Client: The target is an Apple domain-containing protein from unclassified Rotaria: MMMLLMVDSEFQYLNLSSQPLATNTVTNIRQCQMMCVIQEQCRTINFHESTNQCELFADTPGNGGVISTRFGTKAMVTIDGTRIPAG

The starting binder is this nanobody, numbered sequentially: QVQLVESGGGLVQAGGSLRLSCAASGSISSILVMGWYRQAPGKERELVAAIFTSDGDTYYADSVKGRFTISRDNAKNTVYLQMNSLKPEDTAVYYCAAKLYGSYRLYWGQGTQVTVSS

Co-folded model of the target and the binder:
Amino acid sequence: MMMLLMVDSEFQYLNLSSQPLATNTVTNIRQCQMMCVIQEQCRTINFHESTNQCELFADTPGNGGVISTRFGTKAMVTIDGTRIPAG
Amino acid sequence: QVQLVESGGGLVQAGGSLRLSCAASGSISSILVMGWYRQAPGKERELVAAIFTSDGDTYYADSVKGRFTISRDNAKNTVYLQMNSLKPEDTAVYYCAAKLYGSYRLYWGQGTQVTVSS
């Protein structure tokens, strides 16, 4: 809804020192999405289906990281929220 | 822009229940997600529960799952947090938050204190 889903995809930082905002275990991708949507800094998630791990990231593909193919992982990226209001 | 007003906080014995309310006004048709955060003294604000306005899907933090229920009324202007089986660890200021379409900014209420005594 607010985020674009990419199946069999994983967001990875180009800078190996960069870390996610958070990593949590959730029951499904909707919960992972919800955690991101309600957090001001979050822009991208990975959801790993085999482990139910949800990773939240402050950056988007093409701005600090890339999307790579990874079976069993889904990535979601915020859409239409790329404009940052002043203040 | 939206204004959020919480109510329903108070002092309660462990094992008791409280129901928090959050009334939204202003540009409410643009609200995409509403939720509850809490902040205990000396701790960072943490997400407790959230609800998508489009389909009513919900999220709960592990620490409250099975005890707290988030809901939204049919008018879509008010969300509730039903808090059952309260524990002293639930003591915090509870904040209502909303995310609107087209902005990454969260709108916050003033907060309502919940104190759970043992």

Consultant: All structures and outcomes here are computed predictions, with no experimental confirmation.

Client: What would you expect from L32->Y + G56->D in the binder?

Consultant: Expect weaker binding, likely. The binder's L32, in CDR1, rests against target M2, while G56 in CDR2 has no stable contact. The variant has no reliable placement, so neither the larger ring nor the new charge can be singled out.

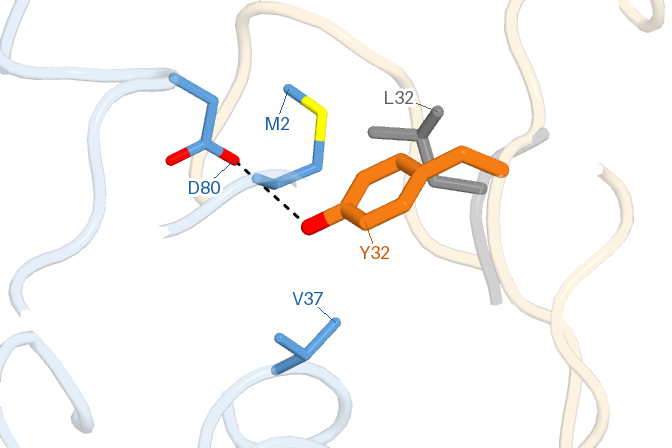
L32->Y near target M2, V37 and D80, with the old side chain gray, the new one orange and target residues blue. Dashes in these pictures mark polar contacts in a single prediction; the text goes by what most predictions agree on, which may be fewer bonds.

Client: Does F52->N + D55->R + S103->G enhance binding?

Consultant: No, it reduces predicted binding. In CDR2, F52 lies against target R30 and M34, and D55 forms a salt bridge with R30; S103 in CDR3 has no lasting contact. No dependable pose emerges. Losing the ring and facing arginine with arginine are both plausible costs.

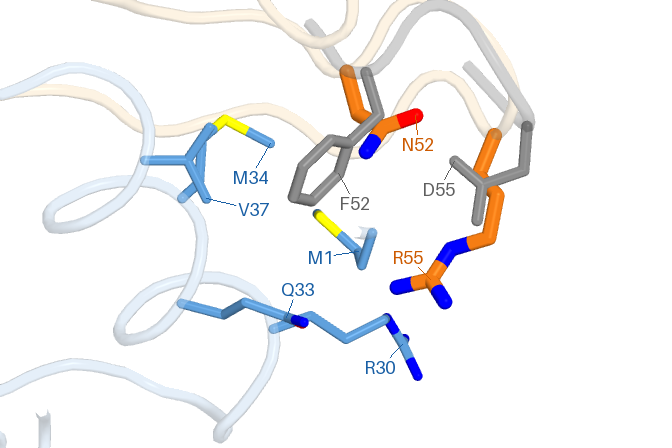
F52->N + D55->R with target R30, M34 and V37.

Client: In the model, does V33->I + S103->T tighten or loosen the complex?

Consultant: It tightens the modelled complex and becomes the parent sequence. Binder I33 in CDR1 keeps valine's contacts with target M34, V37 and I38, and its extra carbon may fill that hydrophobic helical patch better. T103 makes no stable contact, though its contribution cannot be excluded. Binder K99 gains a hydrogen bond to the backbone of target Q39, while binder A50 leaves M34.

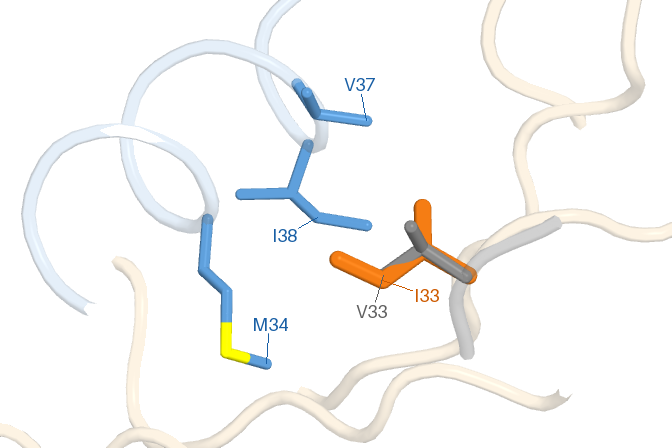
V33->I with target M34, V37 and I38.

Client: Rate S54->Y + D57->E + R105->Y as a modification.

Consultant: Very harmful, by prediction. Binder S54 only grazes target R30, and R105 in CDR3 grazes target E40, but D57 in CDR2 forms a salt bridge with R30. Glutamate keeps the charge with a longer reach. With no trustworthy pose, its effect cannot be separated from that of the two bulky tyrosines.

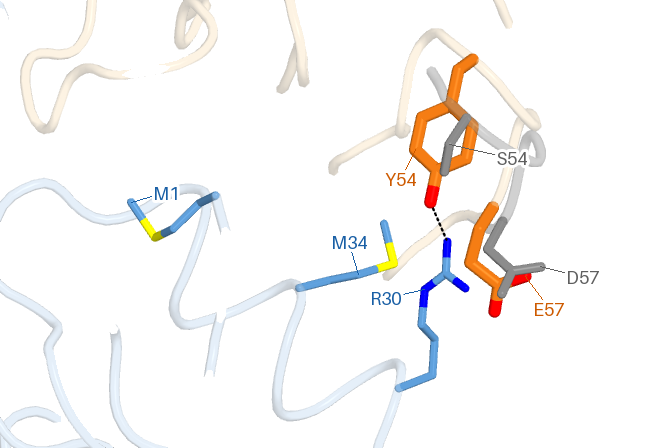
D57->E + S54->Y with target M1, R30 and M34.

Client: With D55->G + Y59->L, does the binder become less sticky?

Consultant: No, it is predicted to become stickier, and both mutations join the parent sequence. Binder L59 in CDR2 covers target Q31, M34 and M35 as tyrosine did, and an aliphatic chain may suit the methionines better. G55 gives up its salt bridge to target R30, and binder T58 loses a backbone hydrogen bond to Q31. Those bonds appear dispensable, perhaps because D57 still pairs with R30.

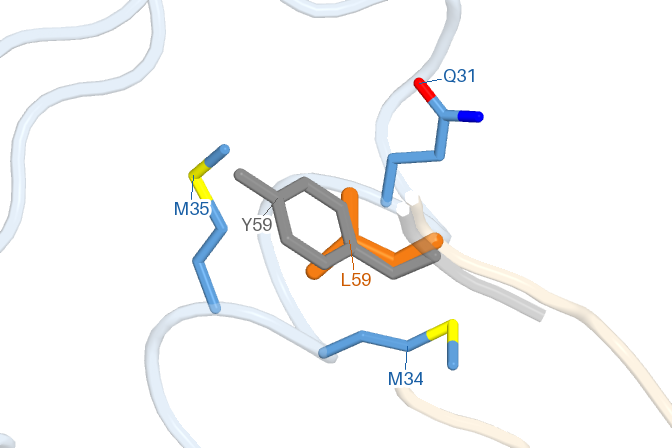
Y59->L with target Q31, M34 and M35.

Client: What would you expect from D57->S + K99->R?

Consultant: Expect much weaker binding, likely. Serine removes the binder's remaining salt bridge to target R30. K99 in CDR3 hydrogen-bonds to the backbone of target V37 and Q39 at the helix end, where arginine's broader tip may fit poorly. The variant's placement is too uncertain to distinguish these explanations.

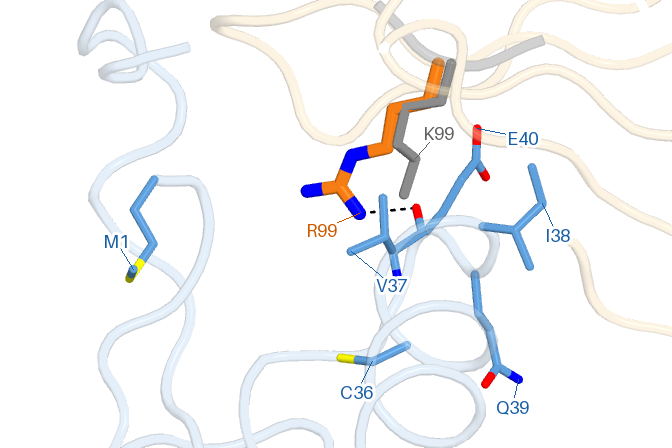
K99->R with target V37, I38 and Q39.

Client: Does S30->R + L32->I enhance binding?

Consultant: No, predicted binding is essentially unaltered, so the parent sequence stays. Binder position 30 in CDR1 makes no stable contact with either side chain. Binder L32 now touches target M1 and V37, whereas isoleucine keeps only V37, suggesting some tolerance here.

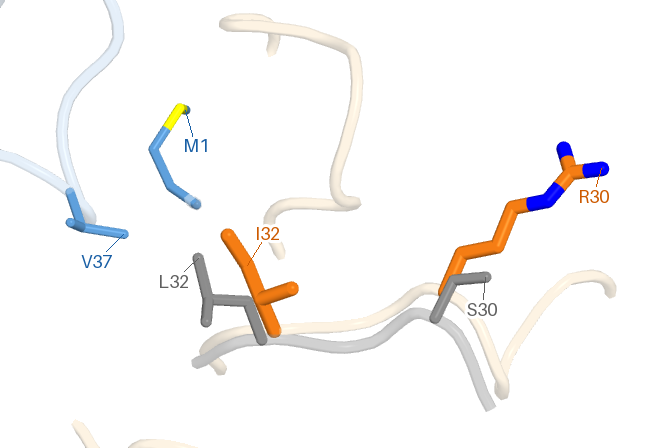
L32->I + S30->R with target M1 and V37.

Client: In the model, does S30->R + D57->S + T58->L tighten or loosen the complex?

Consultant: It loosens the modelled complex greatly, leaving no reliable pose. Binder S30->R was tolerated in the previous pair, and T58 only brushes target Q31 and M34. The lost charge opposite target R30 is the natural suspect, although the new leucine may also matter.

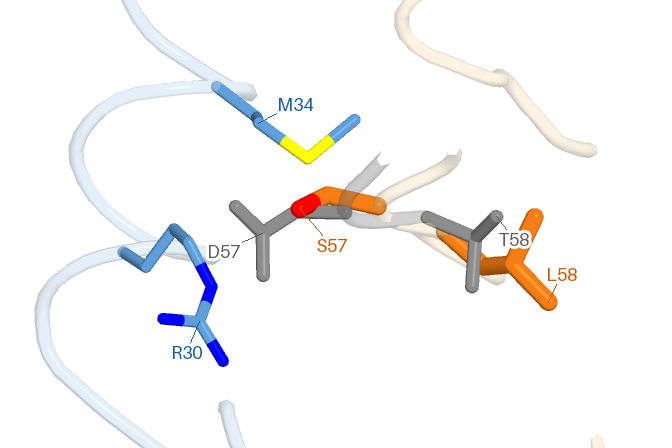
D57->S + T58->L with target R30 and M34.

Client: Rate L32->I + T53->I + A97->P.

Consultant: Beneficial, by prediction, and all three enter the parent sequence. Binder I32 keeps target M1 but loses V37. I53 in CDR2, like threonine, has no stable contact, while P97 at the base of CDR3 newly grazes target I38. Binder A50 gains packing against I38 as framework Y37 loses it. Proline might stiffen the loop, but the contacts do not clearly explain the gain.

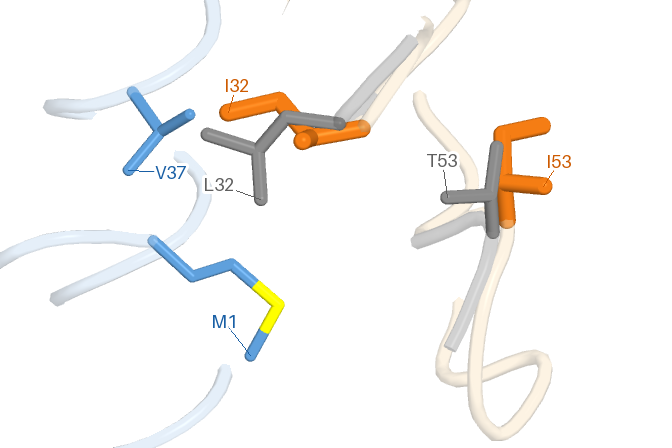
L32->I + T53->I with target M1 and V37.

Client: With I33->V + Y104->S, does the binder become less sticky?

Consultant: Yes, far less sticky in the prediction. Binder Y104 in CDR3 lies against the target's strand residues R43 and T78 and hydrogen-bonds to T78; serine merely brushes E40. Binder V33 loses target M34, and the A50–I38, K99–Q39 and L106–Q39 binder–target contacts also disappear. Since the starting design held its pose with valine, I suspect the missing ring matters more.

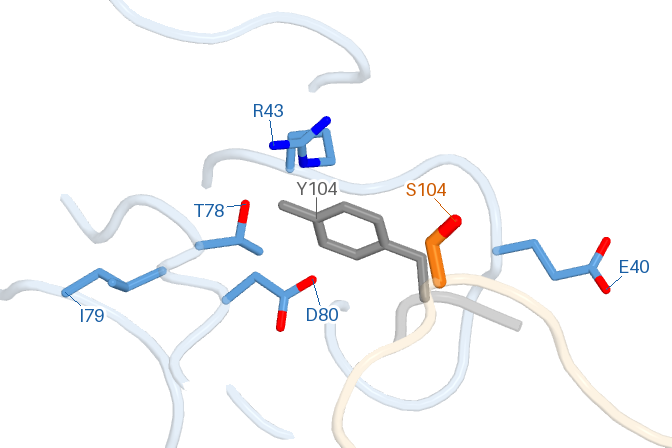
Y104->S with target E40, R43 and T78.

Client: What would you expect from I32->T + I33->R + L106->R?

Consultant: Expect much weaker binding, likely. Binder I32 touches target M1, I33 sits on the hydrophobic patch, and L106 in CDR3 lies along target I38, Q39 and E40. No credible pose results. Burying charge near I38 is probably costly, even with E40 nearby.

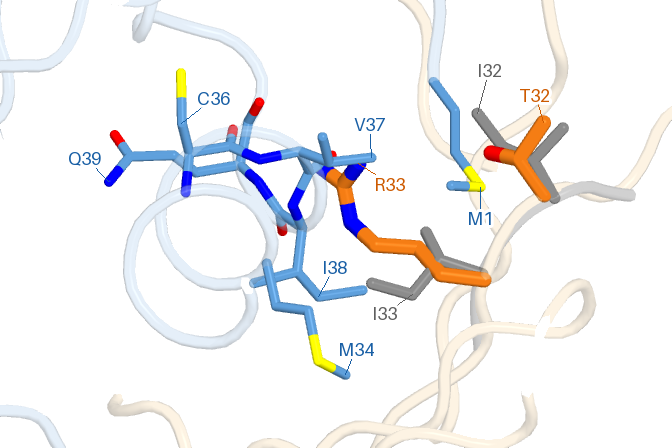
I33->R + I32->T overlaid on the parent's pose, with target M1, M34, V37 and I38.

Client: Does A50->E + L59->V + L106->I enhance binding?

Consultant: No, it sharply reduces predicted binding. Glutamate puts a charge where the binder's small A50, in CDR2, meets target I38. Valine shortens the side chain facing target M34 and M35, and isoleucine reshapes the one along I38 to E40. Without a dependable pose, these remain possible causes.

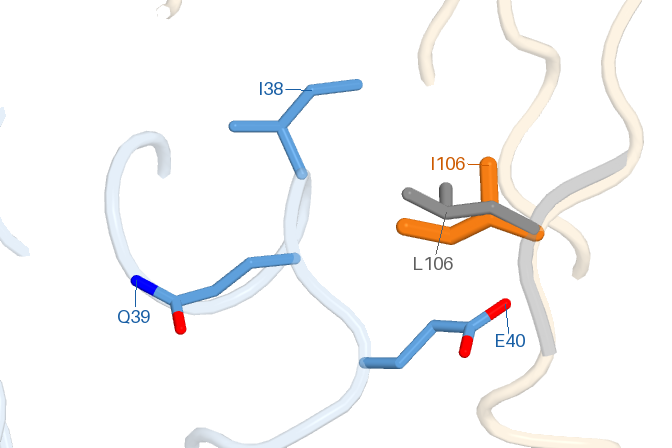
L106->I overlaid on the parent's pose, with target I38, Q39 and E40.

Client: In the model, does F52->Y + L59->R tighten or loosen the complex?

Consultant: It loosens the modelled complex greatly, and the placement becomes uncertain. Binder F52 nestles against target R30, Q33, M34 and V37, where a hydroxyl may lack room. Binder R59 brings charge to the target's methionines, where tyrosine and leucine both fit. Either could be responsible.

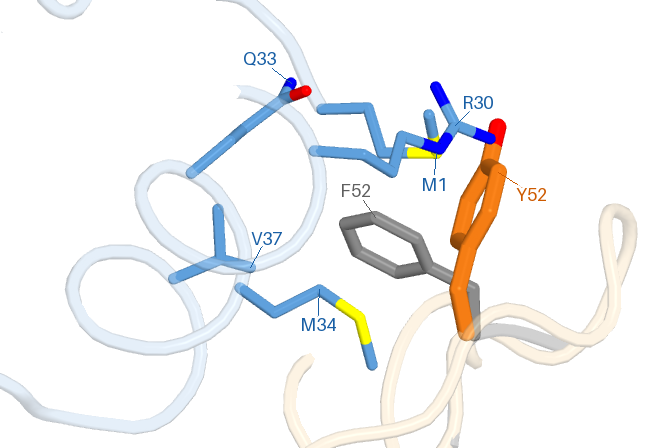
F52->Y overlaid on the parent's pose, with target R30, Q33, M34 and V37.

Client: Rate D57->S + Y101->S.

Consultant: Very harmful, by prediction. Binder S57 still touches target R30, but a hydrogen bond replaces the salt bridge. Y101 in CDR3 rests on target M2, whereas serine only skims M1. Binder Y104 gains target D80, and L106 loses Q39. Every variant with D57->S fares much worse, suggesting that the charge matters, though the mutation never appears alone.

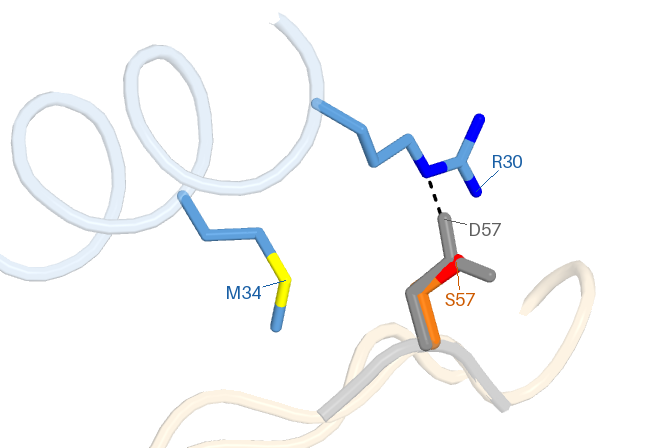
D57->S with target R30 and M34.

Client: With I33->L + K99->H, does the binder become less sticky?

Consultant: Yes, it is predicted to be far less sticky, with no reliable pose. Leucine branches differently from the binder's I33 and may sit poorly on target M34, V37 and I38. Histidine, shorter and mostly neutral, may miss the target backbone that K99 reaches. Their effects cannot be separated.

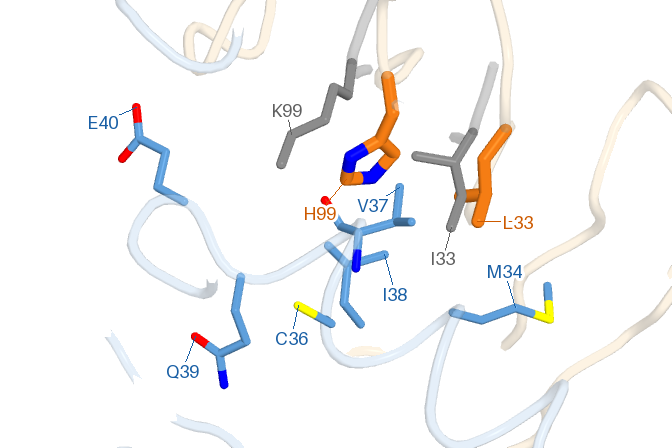
K99->H + I33->L with target M34, V37, I38 and Q39.

Client: What would you expect from S54->P + L106->S?

Consultant: Expect much weaker binding, likely. Binder S106 keeps its packing and backbone hydrogen bond with target E40 but loses I38 and Q39. Binder Y37 trades its hydrogen bond to I38's backbone for packing, and A50 loses I38. P54 drops only a faint contact with target R30, so the missing leucine seems the likelier cause, although proline could distort CDR2.

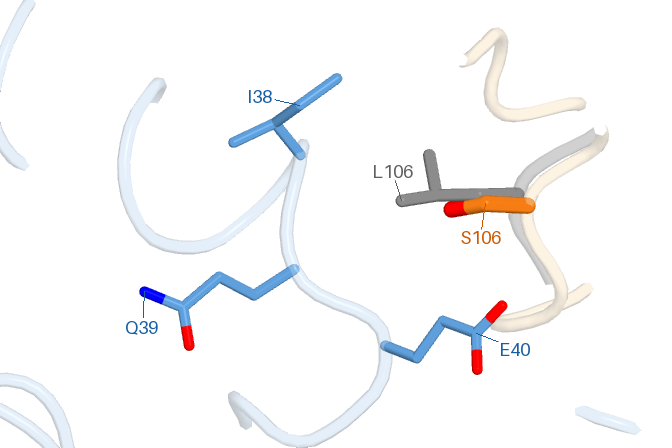
L106->S with target I38, Q39 and E40.

Client: Which design comes out best overall?

Consultant: The parent sequence from round nine, carrying L32->I + V33->I + T53->I + D55->G + Y59->L + A97->P + S103->T. Its predicted binding is far better than the start's, with a confidently modelled interface: QVQLVESGGGLVQAGGSLRLSCAASGSISSIIIMGWYRQAPGKERELVAAIFISGGDTLYADSVKGRFTISRDNAKNTVYLQMNSLKPEDTAVYYCPAKLYGTYRLYWGQGTQVTVSS

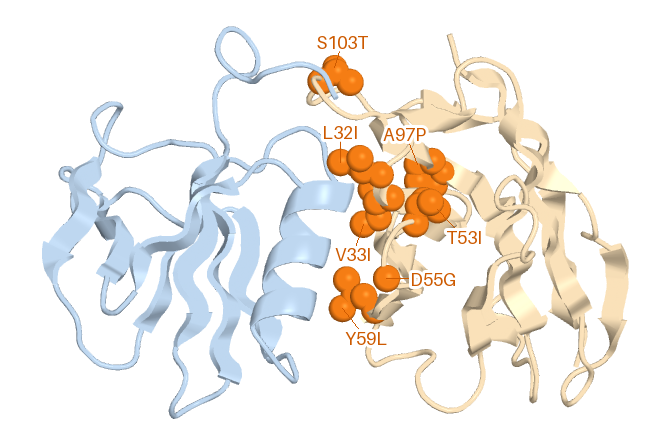
The final complex, with the target pale blue, the binder pale orange and side chains that differ from the start as orange spheres.

Client: What does this target want from a binder?

Consultant: The predictions favor hydrophobic cover for the target's helical M34, M35, V37 and I38, supplied by binder I33, F52, L59 and L106, with framework L47 and a small A50. Around that core, they favor aspartate at binder 57 for target R30, lysine at 99 and tyrosine at 37 for backbone hydrogen bonds at the helix end, and tyrosine at 104 for target R43 and T78. Binder I32 and Y101 cover target M1 and M2.

They disfavor charge on the hydrophobic patch and shrinking binder 57, 101, 104 or 106 to serine. Even conservative swaps at 33, 52, 57, 99 and 106 deserve caution. Because the mutations come in groups, these preferences for individual positions remain inferences.